A site that mixes charged side chains with a few nonpolar ones poses a double problem: a binder must cover the nonpolar surface while compensating any polar groups that it removes from water. The target here, a UPF0033 domain-containing protein from Betaproteobacteria, presents such a site across a helix and nearby loops and strands.

Target sequence: MQKGKAAPHPRPNAVLDIRGVSCPGPIVEAKKLLDAMQPGEVLQLISNCPGAPADVNAWVRTKSLELAAMHESARGEYEFYIRKK

The binder is a nanobody (VHH), starting from this sequence: DVQLQESGGGLVQAGGSLRLSCAASGSIDEFQQIGWWRQAPGKEREFVARIFRGGDIRLADSVKGRFTISIDSAENTLALQMNRLKPEDTAVYYCFAFLGDEYWGQGTQVTVSS

Modelled complex:
């Protein structure tokens, strides 16, 4: 249950706003950027493709990644906070 | 396509300082990440420092307090100020940029003598 005025999430080190790109484009671009990031750093991925929640969840389970937070910021817009382990 | 050119490497005694520069062919403020990596003989290339678009800075633990990373937007260059250099800082230093893909300079040699 949400408390206060903002959903909890870690502070992102980098932001990739990739709204308007069809799935799986957001995952492809996020992977490239995360590969160039250091352990412990957090990427905020912003996407509005309908399959993003399922794709991101499946993707982080198979990699050295953690989905630290996720929420729908508007109808069909998603913010994912992905930590590189 | 992005081209990166390092300068400022050289030979310095332990305790000394050097300043590395990296000139970029595209607008340096547009990179998602820009930074420095280094490779010592017989070792893998290792992270030194970077700046994310928006200004978030990270330095490797081994260089914190000694190295400073910065961007000069007017000159369109990335700099690495290296103080209190140690022999273990000896390496080829590479400028690195990320804008959809990785871009690397050719490297500049830094040699720190005892």
């Amino acid at each position: 249950m949400q408390k206060g005025k903002a959903a909890p999430h870690p502070r992102p080190n980098a932001v990739l706003d990739i709204r308007g790109v069809s799935c799986p484009g957001p995952i492809v671009e996020a992977k490239k950027l995360l590969d160039a990031m250091q352990p412990g750093e957090v990427l905020q991925l912003i996407s509005n493709c309908p399959g993003a929640p399922a794709d991101v969840n499946a993707w982080v389970r198979t990699k050295s990644l953690e989905l630290a937070a996720m929420h729908e910021s508007a109808r069909g817009e998603y913010e994912f906070y992905i930590r590189k382990k | 396509d992005v081209q990166l050119q390092e300068s400022g490497g050289g030979l310095v005694q332990a305790g000394g300082s050097l300043r590395l520069s990296c000139a970029a062919s595209g607008s340096i403020d547009e990179f998602q990440q820009i930074g420095w990596w280094r490779q010592a003989p017989g070792k893998e290339r290792e992270f030194v420092a970077r700046i994310f678009r928006g200004g978030d800075i990270r330095l490797a633990d081994s260089v914190k307090g000694r190295f400073t990373i910065s961007i000069d937007s007017a000159e369109n260059t990335l700099a690495l100020q290296m103080n209190r250099l140690k022999p273990e800082d000896t390496a080829v230093y590479y400028c690195f940029a990320f804008l959809g893909d990785e871009y690397w300079g050719q490297g500049t040699q830094v040699t720190v003598s005892s």

All structures and outcomes below are model predictions, not experimental results. Numbering is sequential along each chain and follows no antibody scheme. Each mutant carries one substitution in the incumbent, the best binder so far, and is judged against it.

## Glu102 to Lys

Glu102, in the binder's CDR3, only grazes target Ala36. Computationally, the binder carrying Lys here binds more favorably and becomes the incumbent. Lys102 rests against Ala36 and forms a salt bridge with target Asp35, so the gain probably comes from placing a complementary charge beside that acid.

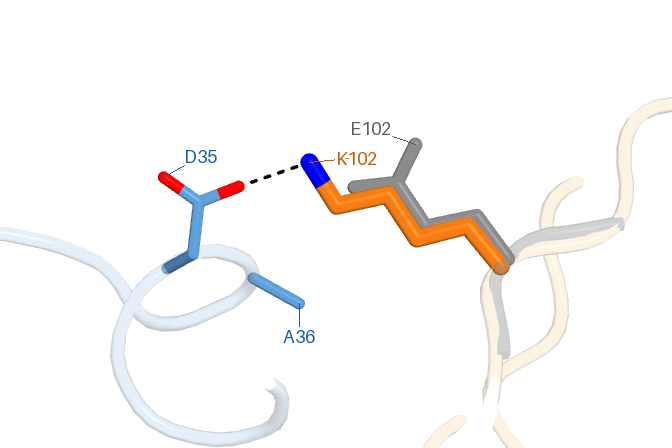
Glu102 to Lys beside target Asp35 and Ala36, with the old side chain gray, the new one orange and target residues blue. Here and below, any dashes link polar atoms that lie close in one sampled model; some don't hold up in repeat predictions, and the text doesn't count them.

## Phe96 to Tyr

Phe96 of CDR3 lies against target Ala36. With Tyr in its place, predicted binding is greatly reduced. The complex cannot be modelled with confidence, but the added hydroxyl may be hard to accommodate at a close nonpolar contact.

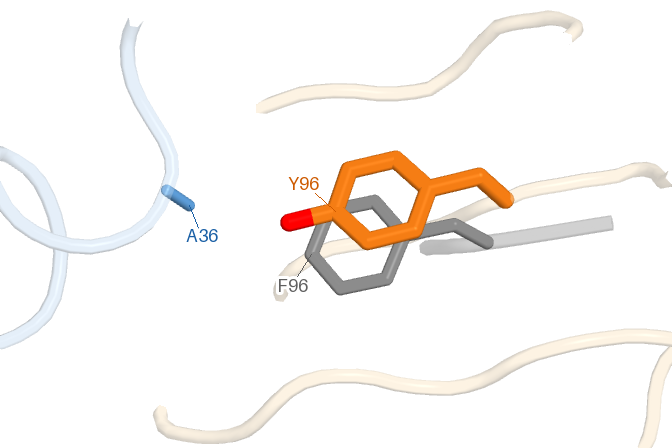
Phe96 to Tyr, with target Ala36.

## Lys102 to Phe

The binder's Lys102 touches target Asp35 and Ala36. The computed consequence of Phe for complex formation is a large loss. No reliable binding geometry emerges, though an uncharged ring could not preserve the salt bridge.

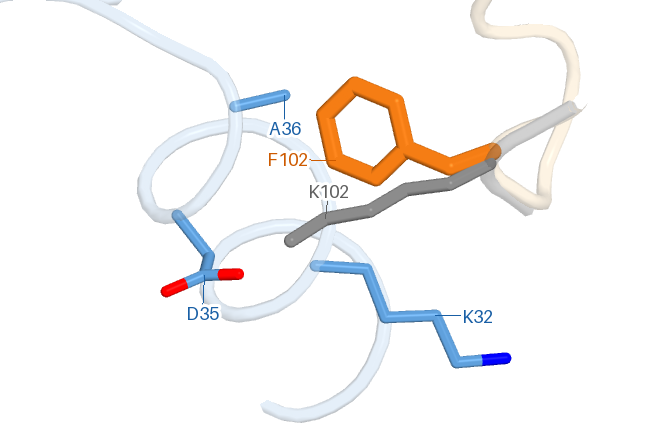
Lys102 to Phe, overlaid on the earlier design's pose, with target Lys32, Asp35 and Ala36.

## Gln33 to Met

Gln33 of CDR1 hydrogen-bonds to the backbone of target Ala36. The Met mutant is predicted to bind better and is carried forward. Met33 makes a packing contact with Ala36, while binder Phe98 loses its contact there and binder Asp56 loses a salt bridge that it had made with target Arg11. Nonpolar cover at the end of the helix may outweigh these losses.

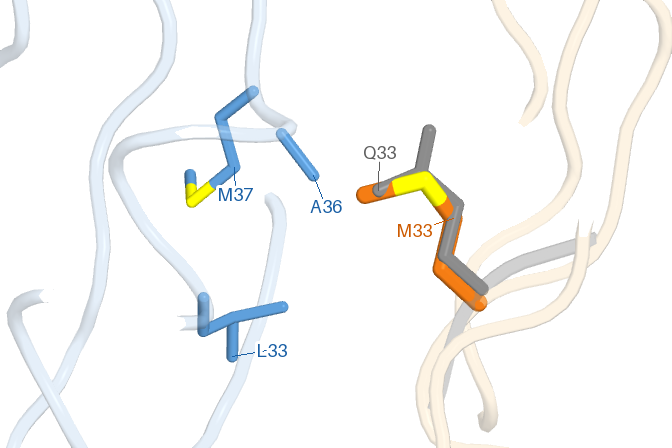
Binder Gln33 to Met, with target Leu33, Ala36 and Met37.

## Glu30 to Arg

Glu30 of CDR1 has no persistent contact with the target. With Arg substituted, modelled binding is roughly maintained, and the incumbent stands. Arg30 also finds no steady partner, which may be why reversing the charge matters little.

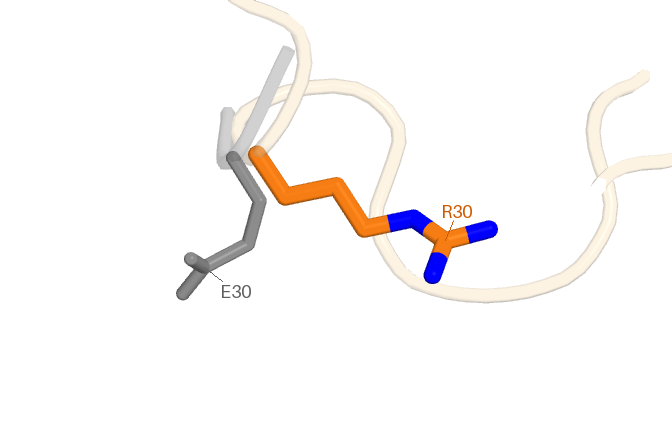
Glu30 to Arg, with no target residue near enough to draw.

## Phe31 to Leu

Phe31, also in CDR1, likewise lacks a stable target contact. The predicted effect of Leu on complex formation is a gain, and this mutant becomes the incumbent. Leu31 makes no lasting contact either, so the contacts do not explain the improvement.

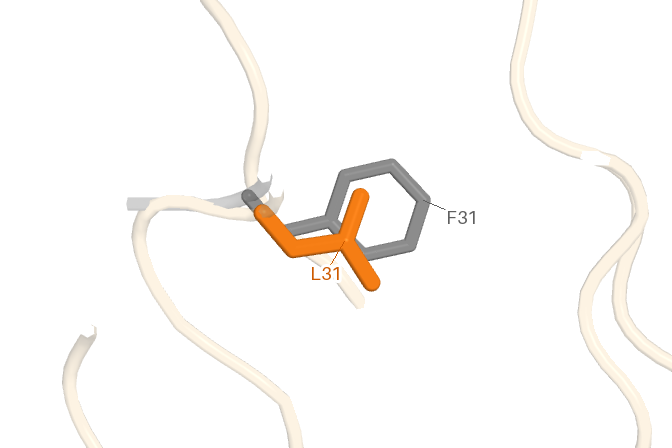
Phe31 to Leu, with no target residue within drawing range.

## Phe52 to Leu

Phe52 of CDR2 sits against target Asn13, Ala14, Met37 and Glu41. Computationally, the Leu mutant binds far less favorably than the incumbent. Leu52 retains only Asn13, and binder Asp56 loses its packing against that residue, although binder Met33 now reaches Met37. The smaller, branched side chain apparently cannot span the surface that the ring covers.

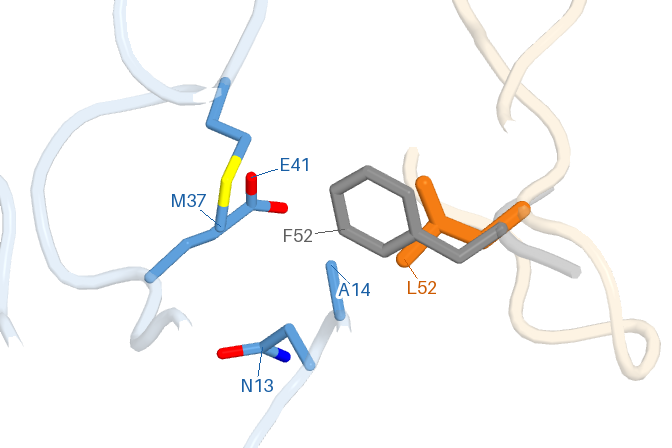
Phe52 to Leu, with target Asn13, Ala14, Met37 and Glu41.

## Arg58 to Asn

Arg58 of CDR2 lies along target Gln38 and Glu41, forms a salt bridge with the latter and hydrogen-bonds to the backbone of target Pro39. With Asn here, binding is expected to be reduced. Asn58 makes only a hydrogen bond to Glu41, and binder Phe52 loses contact with that glutamate. Both reach and charge probably matter.

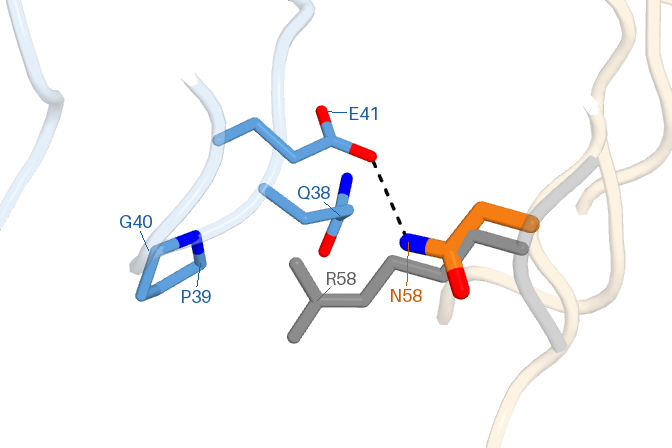
Arg58 to Asn, with target Gln38, Pro39, Gly40 and Glu41.

## Phe98 to Ile

Phe98 of CDR3 covers Lys32 and Leu33 on the target helix. For Ile, the modelled consequence is a large loss of binding. Ile98 keeps only Leu33, while binder Phe52 loses target Glu41 and binder Arg58 loses its bond to target Pro39. A new salt bridge from binder Asp101 to Lys32 does not compensate, suggesting that the ring helps seat the wider interface.

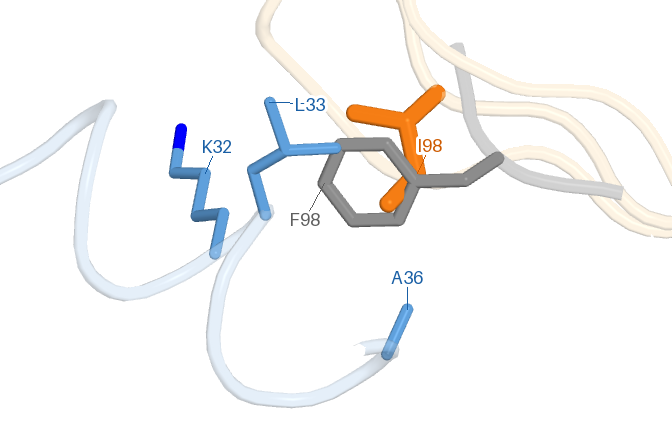
Phe98 to Ile, with target Lys32, Leu33 and Ala36.

## Arg58 to Ala

The incumbent's Arg58 engages target Gln38, Pro39 and Glu41. The binder carrying Ala is computed to bind far less favorably. Its methyl group merely brushes Glu41, and the penalty plausibly reflects losing packing, hydrogen bond and salt bridge together.

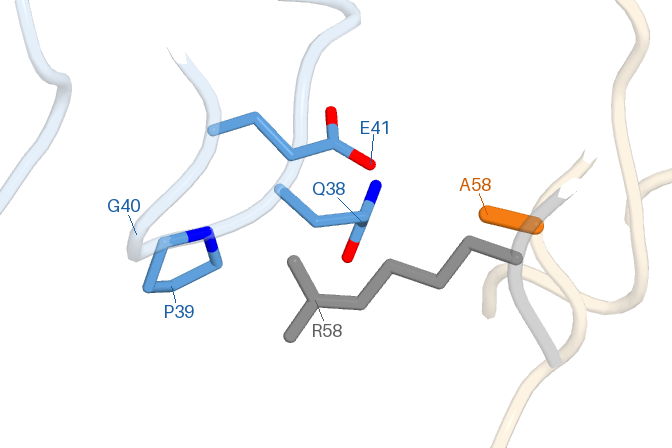
Arg58 to Ala, with target Gln38 through Glu41.

## Phe98 to Tyr

Binder Phe98 again starts against target Lys32 and Leu33. With Tyr introduced, predicted binding falls sharply. There is no trustworthy pose to inspect, but together with the Ile result this suggests a need for a ring that is both flat and nonpolar.

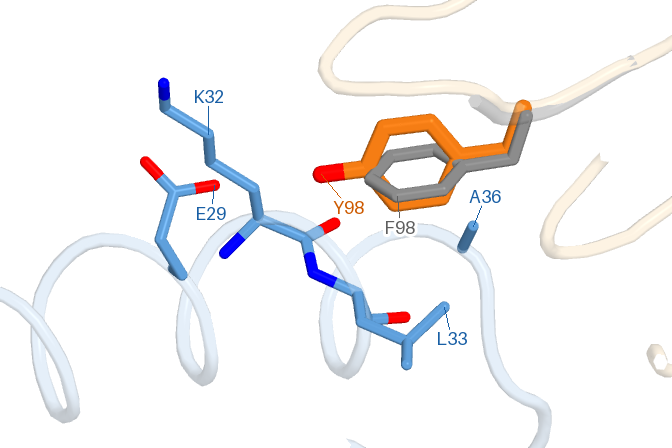
Phe98 to Tyr, with target Glu29, Lys32, Leu33 and Ala36.

## Asp56 to Asn

Asp56 of CDR2 rests against target Asn13 and hydrogen-bonds to it. The computed result of Asn is a loss in binding. Asn56 preserves both interactions, so the contacts offer no explanation, although the negative charge may contribute at longer range.

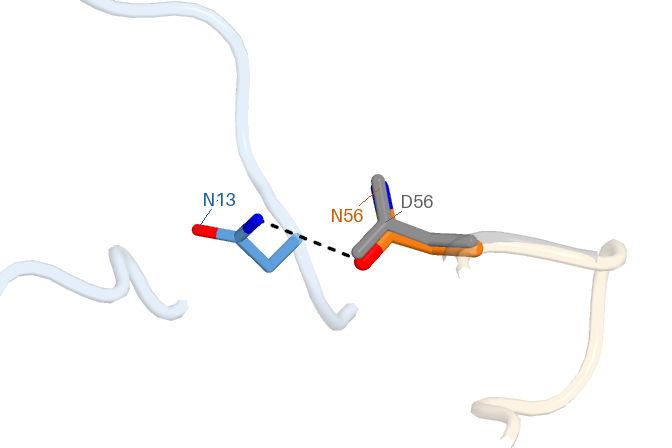
Asp56 to Asn, with target Asn13.

## Arg50 to Leu

Arg50 of CDR2 forms a salt bridge with target Glu41. In the model, the Leu mutant binds much less favorably than the incumbent. Its placement is uncertain, but a likely cause is that Glu41 loses one of its two positive partners.

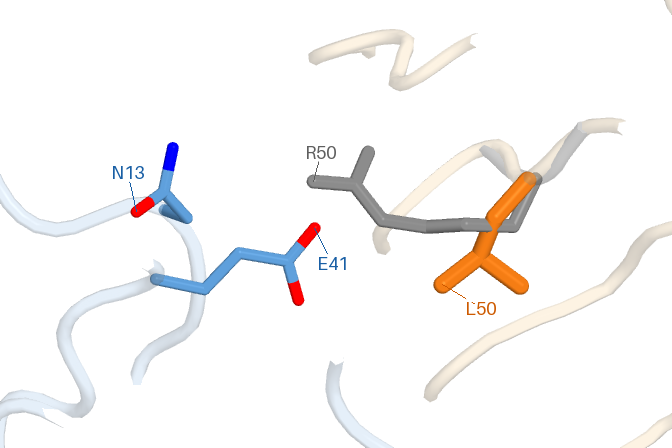
Arg50 to Leu, overlaid on the earlier design's pose, with target Asn13 and Glu41.

## Phe96 to Gln

The ring of binder Phe96 contacts target Ala36. With Gln replacing it, binding is expected to be much weaker. As with Tyr, no dependable complex is obtained, and both results fit a position that tolerates polar groups poorly.

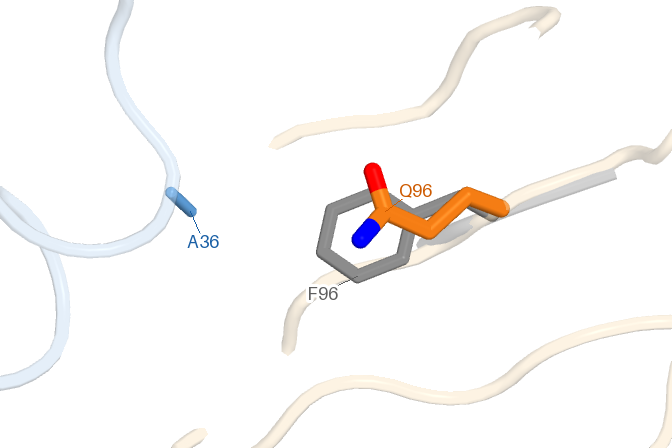
Phe96 to Gln, with target Ala36.

## Arg58 to Lys

Binder Arg58 combines packing against target Gln38 and Glu41 with polar bonds to Pro39 and Glu41. The predicted consequence of Lys is a loss. Lys58 retains the packing but neither the hydrogen bond nor the salt bridge. Positive charge alone thus seems insufficient without the guanidinium group, which can donate hydrogen bonds in several directions.

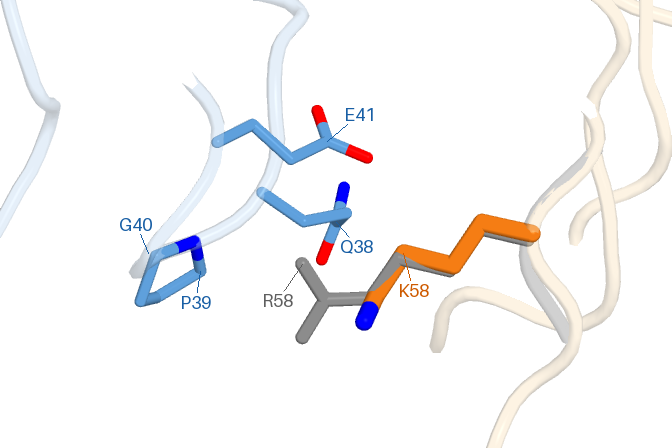
Arg58 to Lys, with target Gln38 through Glu41.

## Gly100 to Leu

Gly100 of CDR3 lightly touches target Glu29 and Lys32. Computationally, the binder carrying Leu binds less favorably than the incumbent. Leu100 only skims those residues and target Leu16, while binder Lys102 gains packing against target Asp35. The added bulk buys little contact and may restrict a backbone conformation that glycine allows.

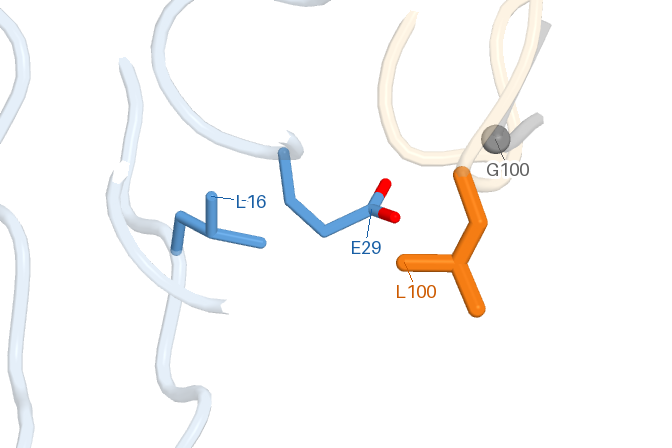
Gly100 to Leu, with target Leu16 and Glu29.

## The resulting design

The best design combines Glu102 to Lys, Gln33 to Met and Phe31 to Leu. It is predicted to bind far better than the starting nanobody, although its modelled interface is only moderately confident.

Final sequence: DVQLQESGGGLVQAGGSLRLSCAASGSIDELQMIGWWRQAPGKEREFVARIFRGGDIRLADSVKGRFTISIDSAENTLALQMNRLKPEDTAVYYCFAFLGDKYWGQGTQVTVSS

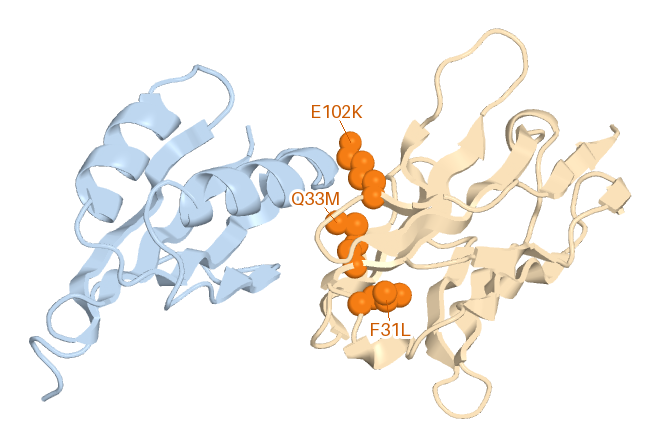
The final complex, with the target pale blue, the binder pale orange and the side chains that differ from the start as orange spheres.

Along the target helix, the predictions favor nonpolar cover with a complementary charge beside it. Binder Met33 and Phe96 meet target Ala36, binder Phe98 covers target Lys32 and Leu33, and binder Lys102 pairs with target Asp35. Around target Glu41, they favor arginine at binder positions 50 and 58 and the broad ring of Phe52, with binder Asp56 facing target Asn13. Leu is also preferred to Phe at binder position 31, for reasons the contacts leave open.

The same predictions argue against adding polar groups at binder positions 96 and 98, exchanging the rings at 52 and 98 for branched side chains, removing the charges at 50, 56, 58 and 102, or placing a bulky residue at 100. Even conservative substitutions, such as Phe to Tyr, Arg to Lys and Asp to Asn, carry a predicted cost at this interface.